Scientist: The binder, an antibody Fv, covers an acidic helix face and a neighbouring strand on a bacterial iron-only hydrogenase system regulator.

Target: MKHSTIMAILIDQRTDAAPEVQKVLTDNGCLISTRLGMHESSSCAEEGMIILDLVGSQAEVAELQEALTEIEGVKVKSMELDFE

Starting design: VH: DVQLQESGPSLVKPSQTLSLTCSVTGDVYNFPGWSWIRKFPGNRLEYMGYVFARGSTGYNPSLKSRISITRDTSKNQYYLDLNSVTTEDTATYYCANFSLRYWGQGTLVTVSA VL: DIVLTQSPATLSVTPGNSVSLSCRASQSVGTRVHWYQQKSHESPRLLIKAASELMSGIPSRFSGSGSGTDFTLSINSVETEDFGMYFCQQRVSEIRTFGGGTKLEIK

Here is the predicted structure of the unmutated complex.
């Protein structure tokens, strides 16, 4: 059965959250099959939004989401897609 | 951050269903799921189970089919039902977020005739 | 099932001395162990995550170590506010389990 989990991470660029986000993603690299980073402005300094395609159980995804939630200035949502 | 508060009856008779509510306020947006934990007299902690905002659950096998955890995400409320209670279910009941970082204050439920 | 065995069950200590609390897992859990403190009439408080990561706001006299099956919570120079229950918790399985706890009390 094909199953996909997509996670969107919004980073408030007024905070210094991006390095902490990167550390969490690195520590959970085995869950991440694809990462897409998005810049909001011409500064090119830091990504304002990151989209992940994840491989892992719902509980593993929830652990990742809550680790990101501990970072001030970060909003996270996930979506599961399947044919059932 | 989030704040959690348990509510429900403090006394339940044997064979009845124990029903508790966890009300969550604050920055609920970022949290995917919620847990119930209890502490028995004698200080033993037992993880009871969890529910995700999308409805999926996981339950401690020791509670078999007696437990049900449900949610109403429009109210940010999460519910524990424990069927067919006995005096051995007397405990302080806590709700928490899925990672067990934030906990409610706990509510003592006594099961007694 | 992953069983966590904490020892000793009770540890009496004079404030100012240092202590170590043990948590042993029945099978390898990597570093996926959390340590909680629970004082009387309070909810559990997360002290250390992932075996060794001290949570923000927790005094530096607390530290954690270990991996695999053997884990230690250390308190350097115990203070009077440190007395209470300490629990380890494994986070490998979705249904978490806790150790039986160690009571830290004044000698």
């Amino acid at each position: 059965m094909k199953h996909s989990t997509i996670m969107a991470i919004l980073i408030d660029q007024r905070t210094d959250a991006a390095p902490e986000v990167q550390k969490v993603l690195t520590d959970n690299g085995c869950l991440i099959s694809t990462r897409l980073g998005m810049h909001e402005s011409s500064s090119c300094a830091e990504e304002g939004m990151i989209i992940l395609d994840l491989v892992g159980s719902q509980a593993e995804v929830a652990e990742l989401q809550e680790a990101l939630t501990e970072i001030e200035g970060v909003k996270v949502k996930s979506m599961e897609l399947d044919f059932e | 951050d989030v704040q959690l508060q348990e509510s429900g009856p403090s006394l339940v008779k044997p064979s009845q269903t124990l029903s508790l509510t966890c009300s969550v306020t604050g920055d609920v947006y970022n949290f995917p799921g919620w847990s119930w934990i209890r502490k028995f007299p004698g200080n033993r902690l037992e993880y009871m189970g969890y529910v995700f905002a999308r409805g999926s659950t996981g339950y401690n096998p020791s509670l078999k089919s007696r437990i049900s955890i449900t949610r109403d995400t429009s109210k940010n409320q999460y519910y524990l039902d424990l069927n067919s209670v006995t005096t051995e279910d007397t405990a302080t009941y806590y709700c928490a977020n899925f990672s067990l970082r934030y906990w409610g204050q706990g509510t003592l439920v006594t099961v007694s005739a | 099932d992953i069983v966590l065995t904490q020892s000793p069950a009770t540890l009496s200590v004079t404030p100012g001395n240092s202590v170590s609390l043990s948590c042993r897992a029945s099978q390898s859990v990597g570093t996926r162990v959390h340590w909680y403190q629970q004082k009387s009439h309070e909810s559990p408080r997360l002290l250390i995550k992932a075996a060794s990561e001290l949570m923000s706001g927790i005094p530096s006299r607390f530290s954690g170590s270990g991996s695999g099956t053997d884990f230690t919570l250390s308190i350097n120079s115990v203070e009077t506010e440190d007395f209470g229950m300490y629990f380890c918790q494994q986070r490998v399985s979705e249904i978490r389990t806790f150790g039986g706890g160690t009571k830290l009390e004044i000698k």

Colleague: Every structure and every gain, loss or tie here is a computational estimate, not a measurement. Numbering is sequential along each chain. Binder residues carry VH or VL, and the rest are the target's. The helix presents Ala59 and Ala62 beside Glu63, Glu66 and Glu70.

Scientist: True or false: VH Y29D, N97A, S99L and R101F weaken predicted binding.

Colleague: True. VH Asp29 gains a salt bridge to Lys77 and VH Phe101 rests against Glu70, but CDR-H3 positions 97 and 99 lose their side-chain hydrogen bonds to Glu66. That may leave the carboxylate short of partners.

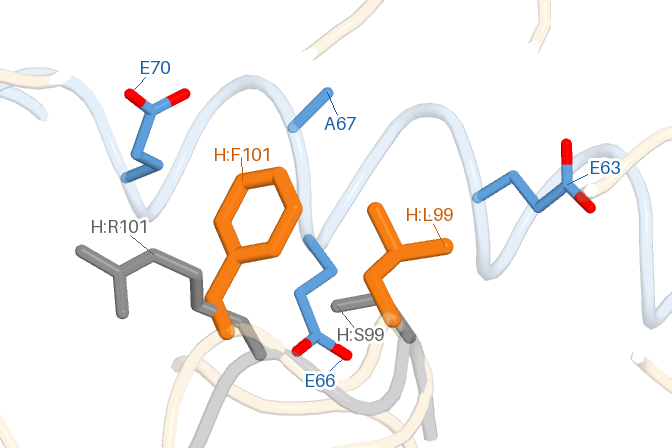
VH S99L and R101F near Glu63, Glu66 and Glu70, with old side chains gray, new ones orange and target residues blue. Dashes in these pictures mark polar contacts in a single prediction; some don't hold up in repeat predictions, and the text doesn't count them.

Scientist: Would VH F52I, F98L and S99A be a gain or a loss?

Colleague: A large predicted loss, with no reliable placement on the target. In the parent, the best design so far, both phenylalanines cover Ala59 and Ala62. Smaller side chains may cover them less well, and VH Ala99 has no hydroxyl for Glu66.

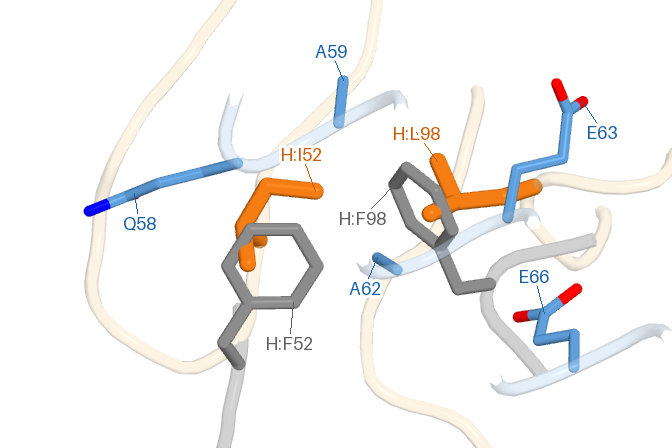
VH F98L and F52I with Ala59, Ala62 and Glu63.

Scientist: Claim: the VH F52Y, R54P, S99T and R101Y variant binds about as well as the parent.

Colleague: False; it is predicted to bind far worse, and its position is uncertain. The arginines only grazed Glu80 and Glu70. A hydroxyl by the alanine patch or a proline constraining CDR-H2 could be responsible.

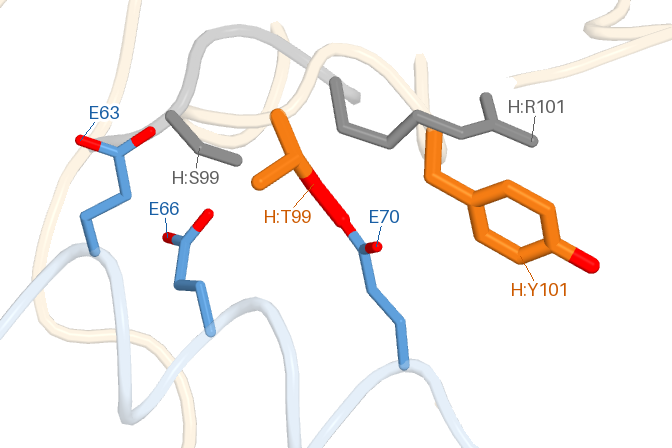
VH S99T and R101Y with Glu63, Glu66 and Glu70.

Scientist: Are VH D27Y, S56R and R101Y with VL R91T likely to be harmful?

Colleague: Yes, likely very harmful, and no dependable complex emerges. The edits remove the side chains that form salt bridges from VH Asp27 to Lys75 and VL Arg91 to Glu63, and replace VH Ser56, which hydrogen-bonds to Gln58.

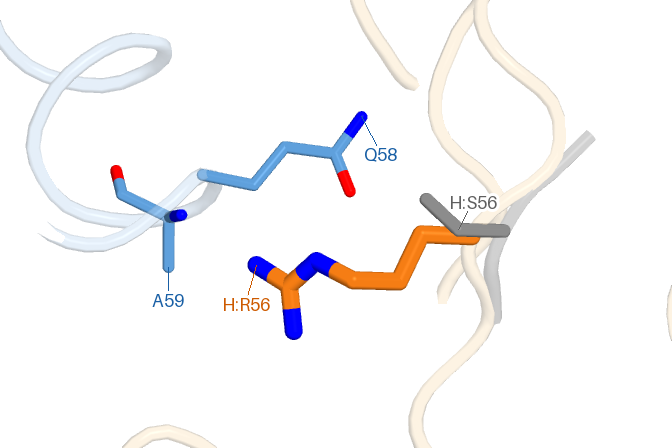
VH S56R, laid onto the parent's pose, beside Gln58 and Ala59.

Scientist: What is your best estimate for VH N30K, A53N, R54N and S99T?

Colleague: They strengthen binding, by this estimate, and this becomes the parent. VH Asn54 hydrogen-bonds to Gln58, while VH Thr99 keeps a bond to Glu66 and adds contact with Glu63. VH Lys30 retains only contact with Thr69, and the Lys75 salt bridge disappears, so the helix may matter more than the strand.

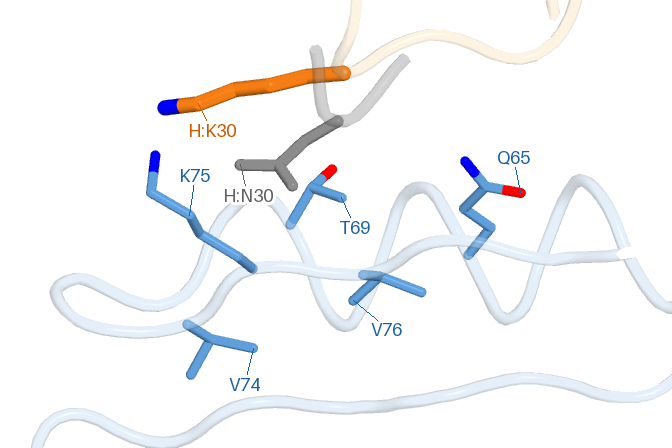
VH N30K with Gln65, Thr69, Lys75 and Val76.

Scientist: True or false: VH F52K and T99S with VL R91L and R96K weaken predicted binding.

Colleague: True, greatly, and the model cannot settle on an arrangement. Both CDR-L3 arginines that paired with Glu63 are replaced, and lysine brings a charge to the nonpolar patch. Either could be costly.

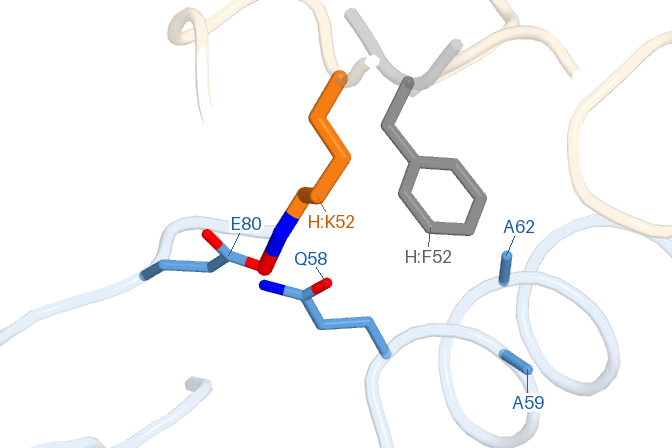
VH F52K with Gln58, Ala59 and Ala62.

Scientist: Would VH P32N and R101A with VL E94V and R96N be a gain or a loss?

Colleague: A predicted loss. VH Asn32 hydrogen-bonds to Gln65 but gives up proline's fit against Ala62, Gln65 and Glu66. VL Val94 still touches Ala59, whereas VL Asn96 loses the Glu63 salt bridge.

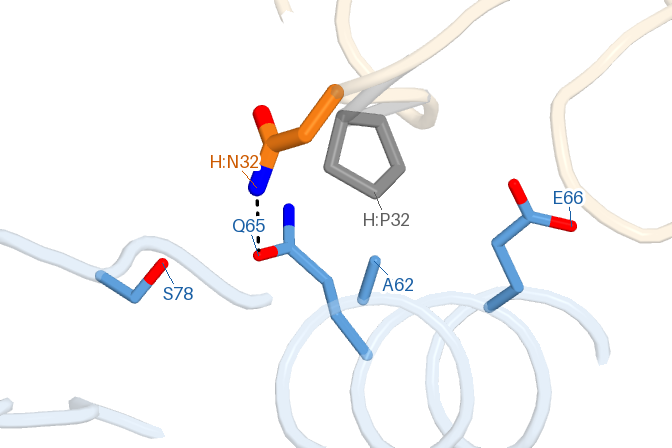
VH P32N with Ala62, Gln65 and Glu66.

Scientist: Claim: VH P32N and F98I with VL E94H leave binding about equal.

Colleague: False; predicted binding is far worse, with no trustworthy geometry. VH Phe98 spanned Ala59, Ala62 and Glu63, and branched isoleucine may substitute poorly for its flat ring, though the other edits could contribute.

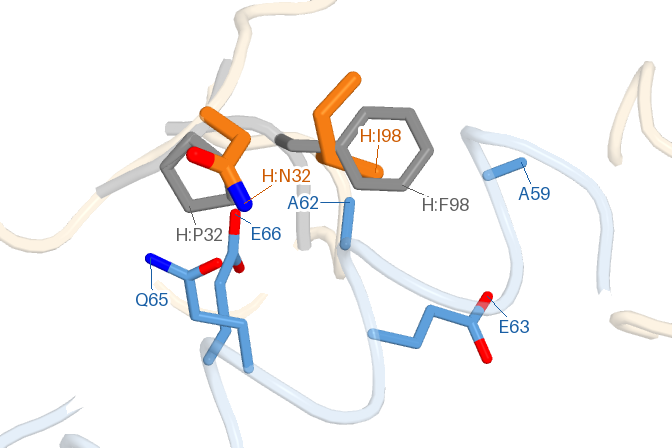
VH F98I and P32N with Ala59, Ala62, Glu63 and Glu66.

Scientist: Are VH K30V, F31M, F52M and N97G likely to be harmful?

Colleague: Yes, likely very harmful, with the docking unresolved. Flexible methionines replace rings that lay against Glu66 and the alanine patch. Glycine removes VH Asn97's hydrogen bond to Glu66 and may loosen CDR-H3.

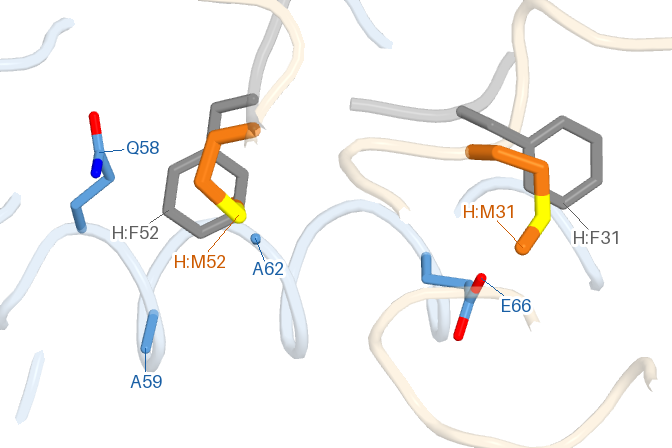
VH F52M and F31M with Gln58, Ala62 and Glu66.

Scientist: What is your estimate for VH Y29R, F31W, F52Y and F98Y?

Colleague: They weaken binding greatly, by this estimate. VH Arg29 trades a hydrogen bond to Lys75 for likely repulsion near Lys77. Both new tyrosines lose nonpolar contact with Ala59, although VH Tyr52 bonds to its backbone. VH Trp31 touches more of the helix, apparently without compensating.

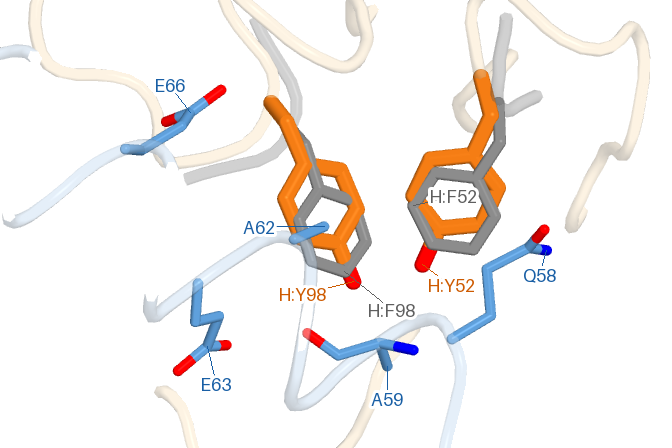
VH F98Y and F52Y with Ala59, Ala62 and Glu63.

Scientist: True or false: VH P32A, F52L and R101L with VL E53T weaken predicted binding.

Colleague: False, it strengthens, and these edits are kept. Alanine preserves proline's contacts and frees a backbone NH, and both VH Ala32 and VH Gly33 now hydrogen-bond to Glu66 through the backbone. VH Leu52 covers Gln58 and Ala62, and VH Leu101 lies against Glu70. The added bonds are a plausible cause.

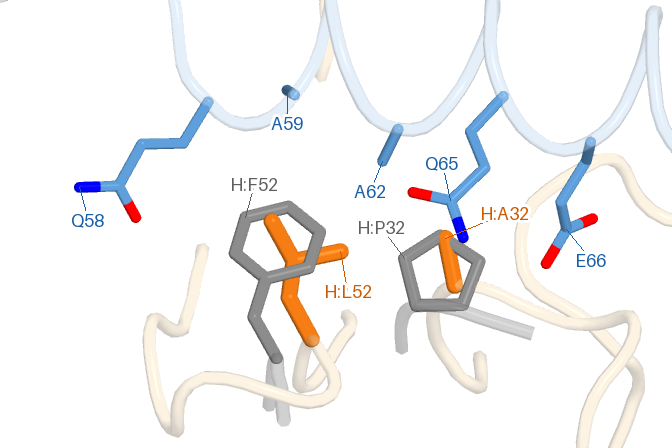
VH P32A and F52L with Gln58, Ala62, Gln65 and Glu66.

Scientist: Would VH F31I and S56D with VL V92F be a gain or a loss?

Colleague: A predicted gain, giving the next parent. The contacts don't explain it well. VH Asn97 adds contact with Glu66, but VH Ile31 only brushes that residue, hydrogen bonds to Gln58 are lost, and VL Phe92 makes no lasting contact.

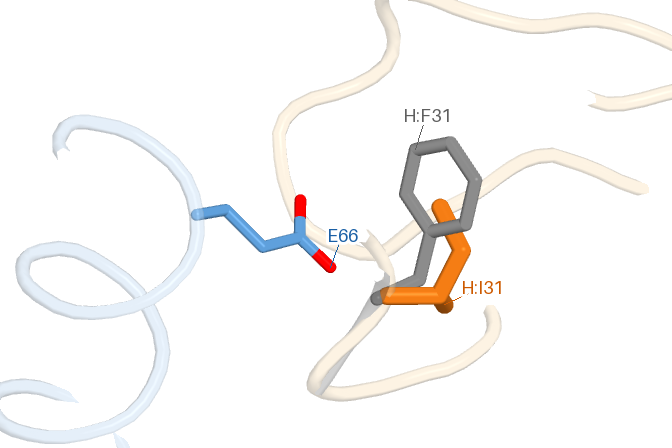
VH F31I beside Glu66.

Scientist: Claim: VH Y29E with VL V33L and S93L binds about as well as the parent.

Colleague: True, as predicted, so the parent stays. VH Glu29 replaces tyrosine's contact with Lys75 by a salt bridge, perhaps an even trade at the interface's edge. Neither VL position holds the target.

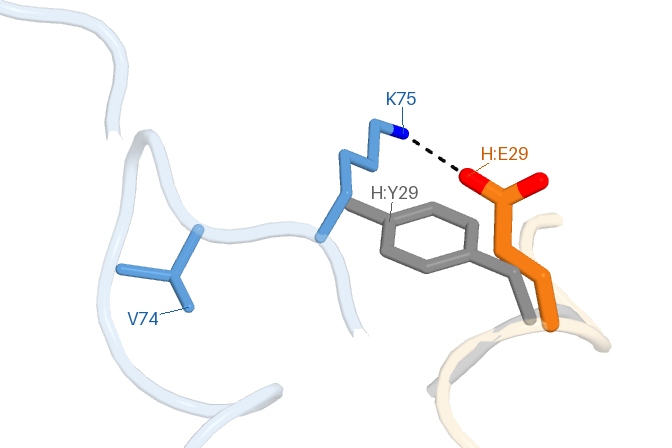
VH Y29E with Val74 and Lys75.

Scientist: Are VH K30Y, A32I, G33D and L52Q likely to be harmful?

Colleague: Yes, likely very harmful, and the binder cannot be placed with confidence. Aspartate puts a negative charge where VH Gly33 bonded to Glu66, isoleucine may crowd the helix, and glutamine makes the alanine patch's cover polar.

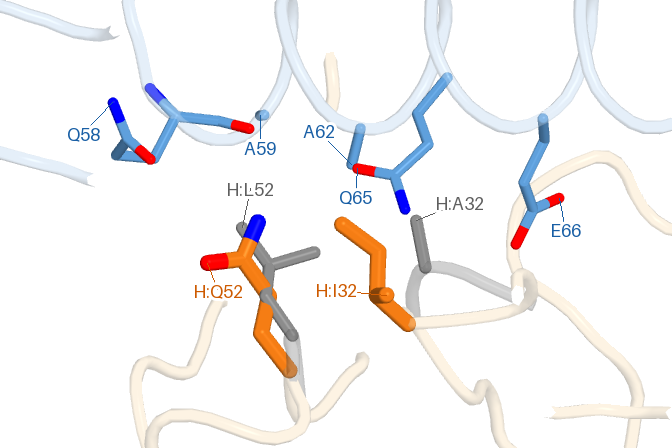
VH A32I and L52Q, laid onto the parent's pose, with Gln58, Ala62 and Glu66.

Scientist: What is your estimate for VH A32I, Y50H and F98L with VL R91P?

Colleague: They weaken binding greatly, by this estimate. VH Ile32 keeps alanine's contacts and VH His50 still only grazes Ala59. Likelier causes are VH Leu98 losing Ala59 and VL Pro91 losing the Glu63 salt bridge.

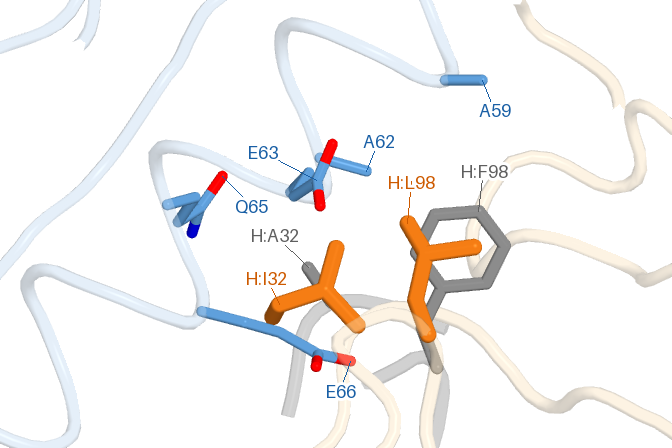
VH F98L and A32I with Ala59, Ala62, Glu63 and Glu66.

Scientist: Which design comes out best?

Colleague: It carries VH N30K, F31I, P32A, F52L, A53N, R54N, S56D, S99T and R101L with VL E53T and V92F. Its modelled interface is confident, and it is predicted to bind far better than the start.

Final design: VH: DVQLQESGPSLVKPSQTLSLTCSVTGDVYKIAGWSWIRKFPGNRLEYMGYVLNNGDTGYNPSLKSRISITRDTSKNQYYLDLNSVTTEDTATYYCANFTLLYWGQGTLVTVSA VL: DIVLTQSPATLSVTPGNSVSLSCRASQSVGTRVHWYQQKSHESPRLLIKAASTLMSGIPSRFSGSGSGTDFTLSINSVETEDFGMYFCQQRFSEIRTFGGGTKLEIK

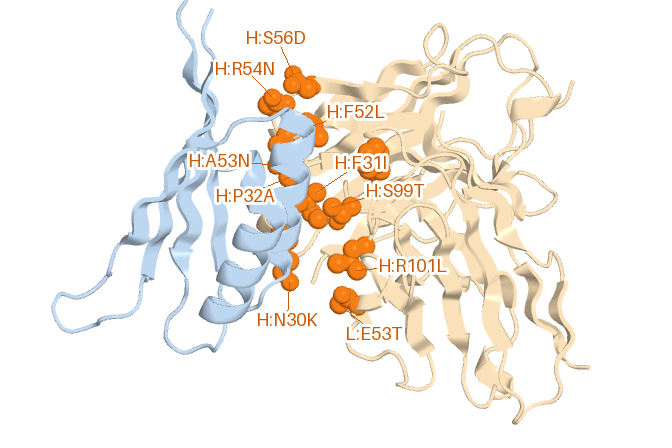
The final complex, target pale blue and binder pale orange, with changed side chains as orange spheres.

Scientist: What does this target want from a binder?

Colleague: The edits came in groups, so single-position lessons are inferences. The predictions favor surrounding Glu66 with hydrogen bonds, from the backbone of VH Ala32, Gly33 and Phe98 and from polar VH Asn97 and Thr99. They favor VL Arg91 and Arg96 against Glu63, and nonpolar cover for Ala59 and Ala62 from VH Phe98 and leucine or phenylalanine at VH 52. Salt bridges to the strand appear dispensable. They argue against replacing VH Phe98 or either CDR-L3 arginine, polar groups at VH 52, larger side chains at VH 32 and 33, and like charges near Glu66 or Lys77.